# Replacements in a minibinder against ribulose-phosphate 3-epimerase

The target was ribulose-phosphate 3-epimerase from Actinomycetes.

Target sequence: MEATDDPVSLARHIRAAGVQAGFSLRPGTPIEPYLPTLDEFDLVLIMSVEPGFGGQKFMPDQLDKVRALRHEITTRGLATLIEIDGGISADTIAQAAEAGCDAFVAGSAIFTNDDPAAAVTNLRTLATL

Starting binder sequence: REPIIVSKRDGLRPSDNPEYAVVILPDGSVFAIPRGRPAVLFVDSNGRVYEYDVRRNRLRRLR

All structures here were computed, so every effect on binding is a prediction rather than a measurement.

## Y20N and D44Y

In the starting binder, Y20 rested against target L81, and D44 grazed target S24. With Y20N and D44Y together, predicted affinity fell far below that of the start. The mutant could not be placed reliably on the target, so neither replacement could be singled out. The starting design remained the current lead.

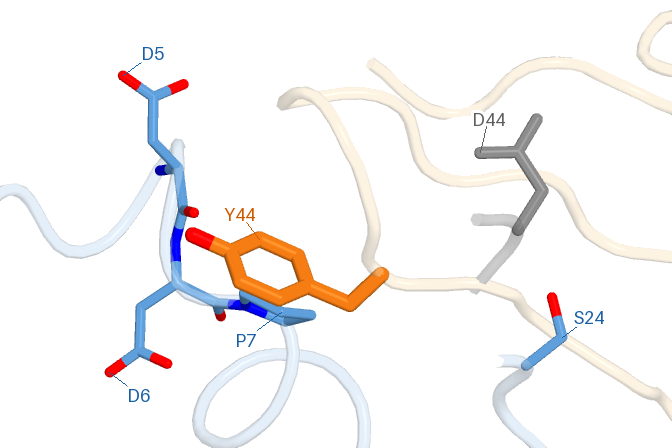
D44Y laid onto the earlier pose near target D5, D6, P7 and S24, with the old side chain gray, the new one orange and target residues blue. Each close-up shows one of several predicted models, with close polar atoms joined by dashes; the description keeps to bonds found in a majority of the models.

## R1E and P34A

Binder R1 lightly touched target L81 and D102, while binder P34 lay against target Q20. The R1E/P34A mutant looked like a large step backward in the predictions. No dependable bound structure emerged to show whether the charge reversal or the loss of proline was responsible, and both were dropped.

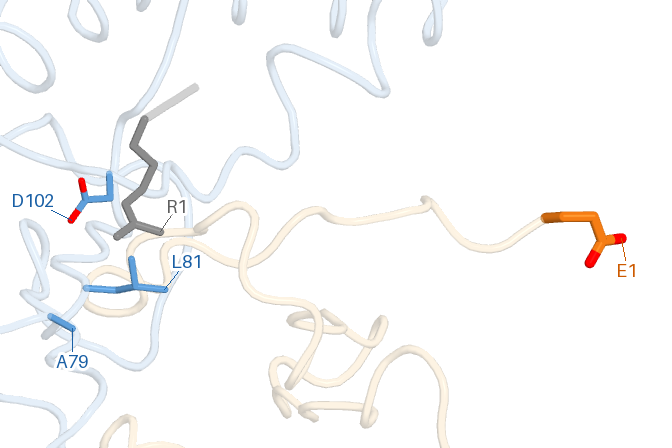
R1E laid onto the earlier pose, beside target A79, L81 and D102.

## F42L and S45M

F42, in the binder's fourth strand, sat against target G22. S45, in the following loop, contacted target R26 and made a backbone hydrogen bond to target S24. Predicted binding improved after F42L and S45M, and this mutant became the current lead.

Binder L42 only brushed target G22, but M45 spread across target S24, R26, M47 and P51. Binder P34 and L41 lost their packing against target Q20 and L10, respectively. The long, nonpolar methionine plausibly covered surface beyond serine's reach, although neither replacement was tested alone.

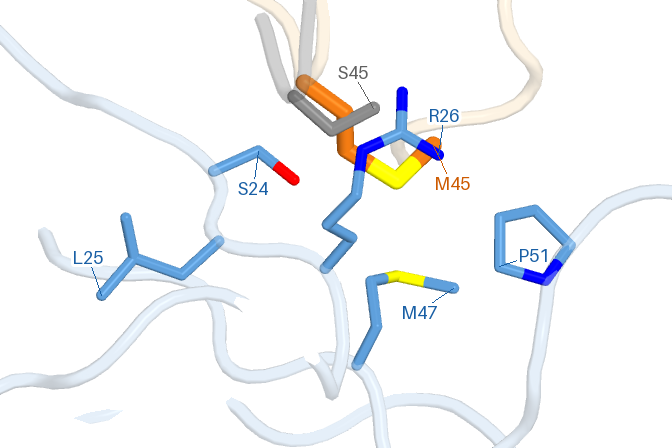
S45M among target S24, L25, R26, M47 and P51.

## A32R

A32, in the binder's third strand, made a backbone hydrogen bond to target E83. All told, the A32R mutant was predicted to bind far more weakly than the current lead. The arginine residue hydrogen-bonded to target Q20 and leaned on Q20 and L43, but the E83 bond was gone. Accommodating so large a side chain may have displaced the strand.

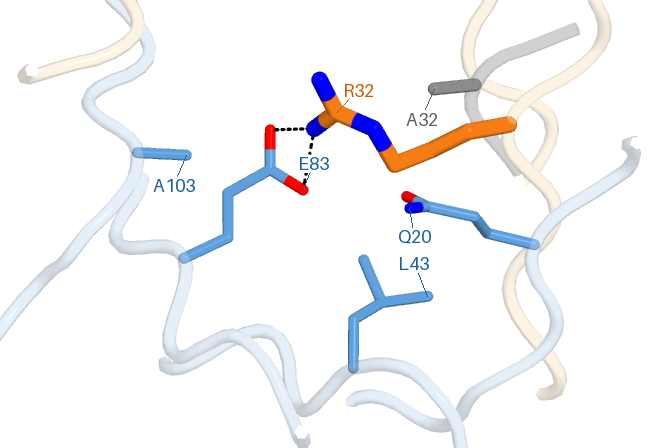
A32R near target Q20, L43, E83 and A103, with the old binder laid onto the new pose.

## K8W

Binder loop residue K8 formed a salt bridge with target D85, touched target V105 and shared a backbone hydrogen bond with target A106. Relative to the current lead, K8W neither raised nor lowered computed affinity appreciably, and it was not kept.

The tryptophan gave up those contacts and only skimmed target F111, while binder L12 gained packing against F111. That new nonpolar contact may have offset the losses.

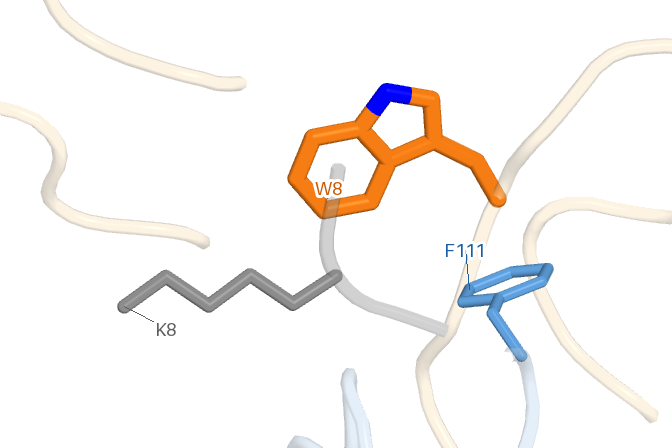
K8W beside target F111, with the old binder laid onto the new pose.

## I4L

I4, in the binder's first strand, paired its backbone with target D102 and F104 and rested on target A103. The I4L mutant looked like a wash in the predictions, so I4 stayed. Leucine kept the same contacts, probably because it is similar in size and the hydrogen bonds involved only the main chain.

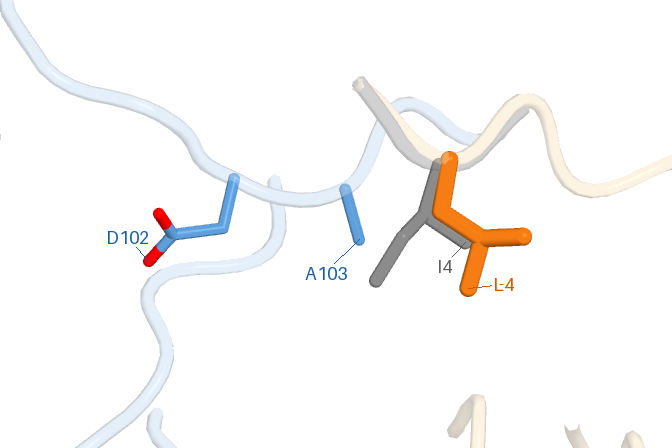
I4L next to target D102 and A103.

## D44L

D44, in the binder's fourth strand, made only glancing contact with target S24. Modelled binding deteriorated sharply after D44L, and no reliable complex was obtained. The slight original contact did not explain this. Since the earlier mutant containing D44Y also fared badly, aspartate may have supported the binder's adjoining loop in a way that larger, more hydrophobic residues could not.

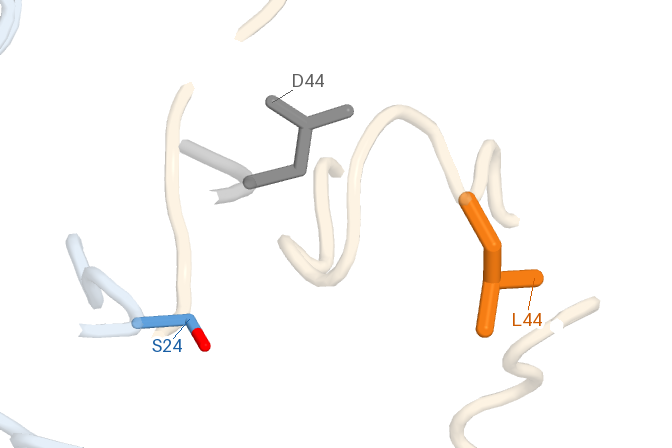
D44L laid onto the earlier pose, near target S24.

## P34K

In the current lead, P34 of the third strand just reached target L81. Overall, the P34K mutant was predicted to bind more strongly, and it became the current lead, retaining F42L and S45M.

Binder K34 made a backbone hydrogen bond to target Q20, and binder A39 gained packing against target V19. Replacing proline frees a backbone NH and relaxes the main chain. This may have mattered more than the added charge, since the lysine formed no salt bridge with the target.

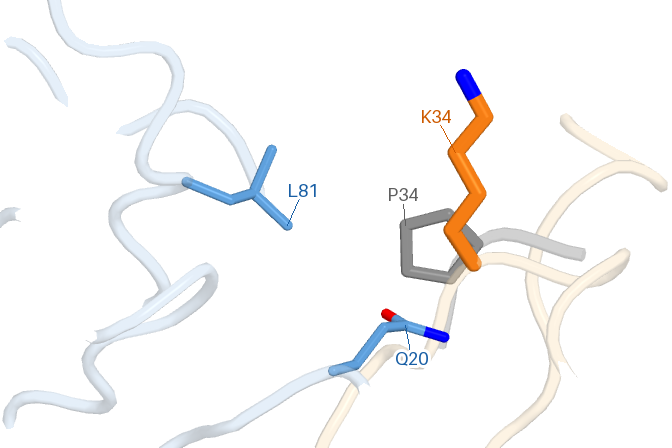
P34K with target Q20 and L81.

## F31L

F31, in the binder's third strand, nestled against target F23, S24, L43 and L45. Compared with the current lead, F31L greatly lowered predicted affinity. Leucine reached only target L43 and L45, and binder L42 lost its packing against target G22. This largely hydrophobic patch seemed to need the breadth of the aromatic ring.

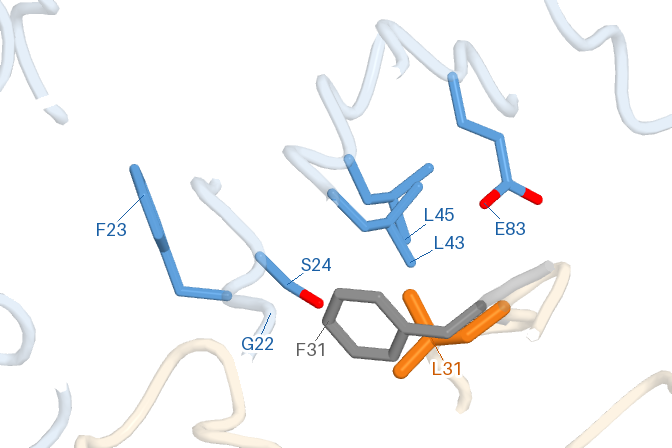
F31L among target G22, F23, S24, L43, L45 and E83.

## P3F and F31G

Binder P3 lay against target F104, A127 and T128, while F31 covered the patch around target F23 and L43. The P3F/F31G mutant looked like a major setback in the predictions and had no trustworthy bound arrangement. Given the F31L result, removing that side chain entirely was a likely cause, but the effect of P3F could not be separated.

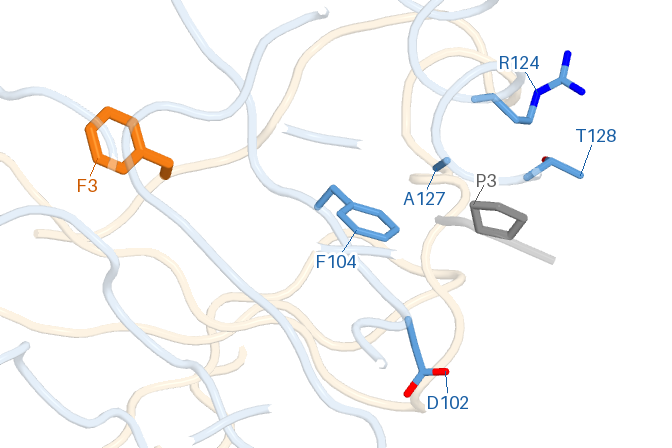
P3F laid onto the earlier pose, near target F104, A127 and T128.

## V30M and A32E

In the binder's third strand, V30 contacted target V105, and the A32 backbone bonded to target E83. Computed binding worsened greatly after V30M and A32E.

Binder M30 only grazed target L45, E83 and V105, and F31 lost contact with target L45. Binder E32 placed its negative charge close to that of target E83. Repulsion and crowding were both plausible, though each replacement's share was unknown.

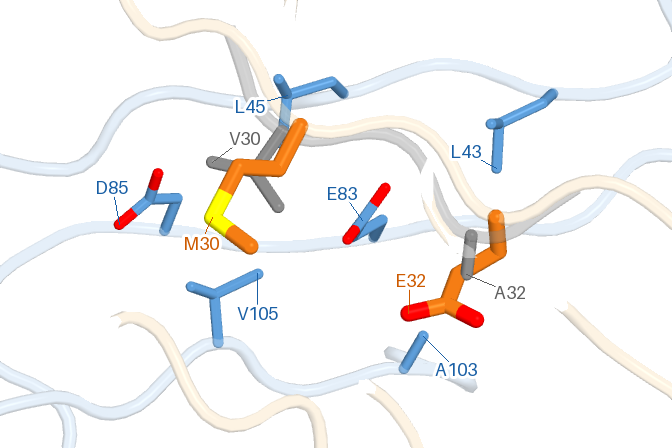
V30M and A32E near target L43, L45, E83 and V105.

## R37Q

Binder loop residue R37 formed a salt bridge with target D42, hydrogen-bonded to the backbone of target V19 and lay along target Q20. On balance, the R37Q mutant was expected to bind about as well as the current lead, and it was not adopted.

Glutamine kept only the Q20 contact, while binder F31 gained packing against target G22. The arginine's polar bonds may have contributed little net benefit, as often happens where water competes for them.

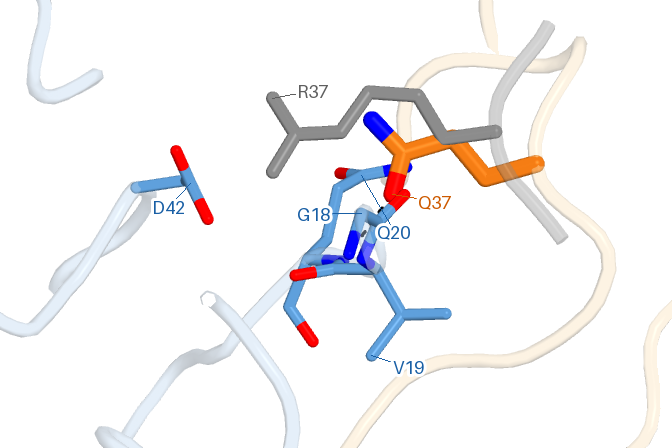
R37Q with target G18, V19, Q20 and D42.

## A39V and L62I

A39, in the binder's fourth strand, touched target V19 and paired its backbone with target Q20. Binder L62, in the sixth strand, had no lasting target contact. Together, A39V and L62I left predicted affinity far below that of the current lead.

Binder V39 lost the backbone bond and scarcely met target V19, while I62 still made no consistent contact. The branched valine may have hindered strand pairing, but an effect of L62I on the binder's fold could not be excluded.

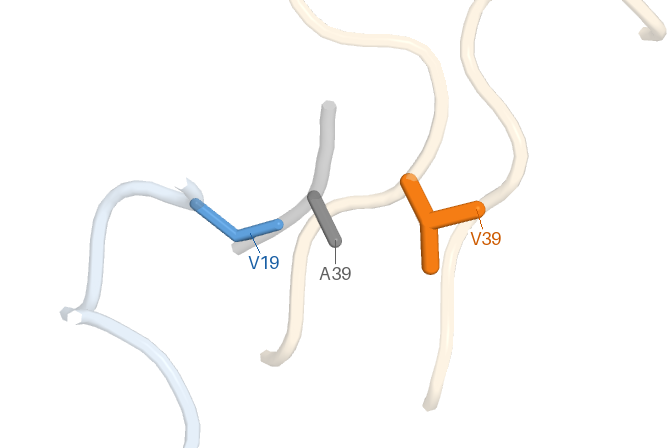
A39V beside target V19.

## A32D

This replacement put aspartate at binder A32, whose backbone bonded to target E83. In the predictions, the A32D mutant looked like a big step backward, and its position on the target was uncertain. Repulsion from E83 may have contributed, but arginine had also done badly here, so limited room better fitted all the replacements tried.

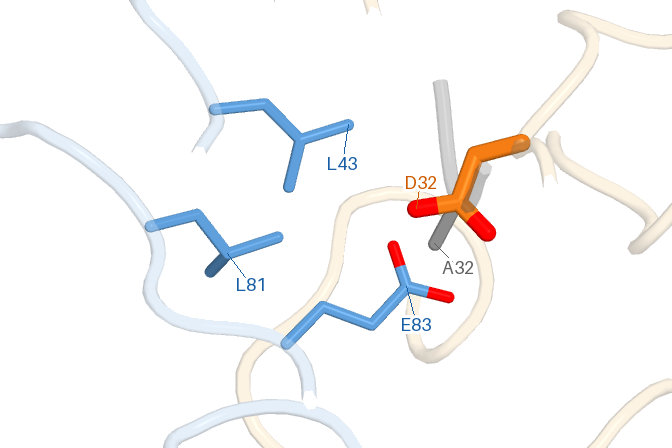
A32D laid onto the earlier pose, near target L43, L81 and E83.

## M45D

In the current lead, M45 lay across target S24, R26 and P51 and made a backbone hydrogen bond to R26. Predicted binding deteriorated severely after M45D, leaving no convincing complex. Despite the positive charge of target R26 nearby, a short carboxylate was apparently a poor substitute for methionine's nonpolar reach.

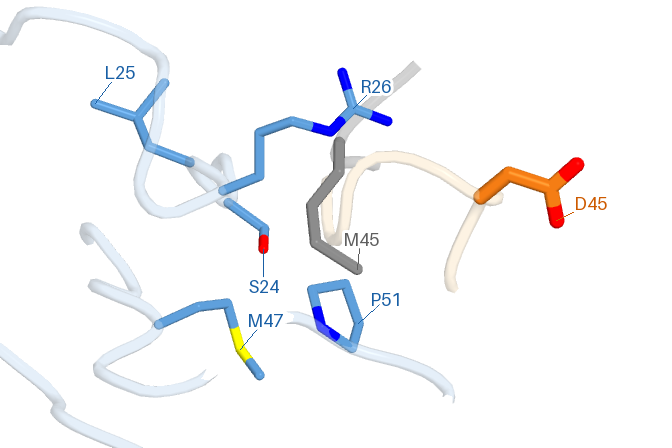
M45D laid onto the earlier pose, among target S24, R26, M47 and P51.

## S29K and I33E

In the binder's third strand, S29 hydrogen-bonded to target S24, and I33 lightly touched target Q20 and L43. All told, the S29K/I33E mutant was predicted to bind far more weakly, and it was discarded. Its contacts could not be reliably modelled. Either new charge might have disturbed the strand, but the cause remained unresolved.

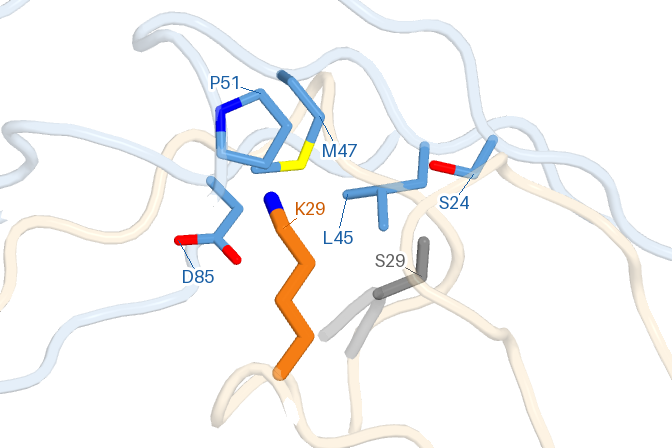
S29K laid onto the earlier pose, near target S24, L45, M47, P51 and D85.

## The design carrying P34K, F42L and S45M

The best design overall combined P34K, F42L and S45M. Its interface was modelled with confidence, and its predicted binding was far better than that of the start.

Final binder sequence: REPIIVSKRDGLRPSDNPEYAVVILPDGSVFAIKRGRPAVLLVDMNGRVYEYDVRRNRLRRLR

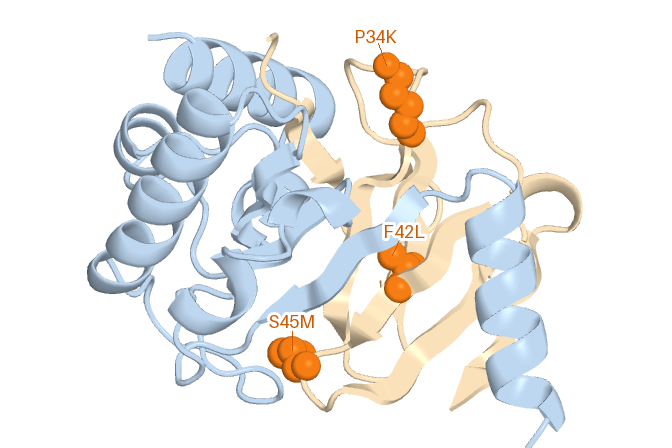
The whole final complex, with the target pale blue, the binder pale orange and the side chains changed by P34K, F42L and S45M as orange spheres.

## What the predictions favored

The predictions favored a binder that paired two strands with the target's backbone. Binder I4 and V6 ran along target D102 to A106, while binder A39, L41 and V43 ran along target Q20 to S24. Nonpolar side chains accompanied this pairing, including binder P3 and I5 against target F104 and the helix bearing L123 and A127.

Elsewhere on the binder, the preferred residues were an aromatic ring at 31, a small alanine at 32, lysine over proline at 34 and aspartate at 44. Methionine at 45 was favored in combination with leucine at 42, and alanine remained the safer choice at 39. Position 4 accepted leucine, and the salt bridges at 8 and 37 could each be given up with little predicted change.

The replacements to avoid were a smaller side chain at 31, a larger or charged one at 32, a bulky hydrophobic one at 44 and aspartate at 45.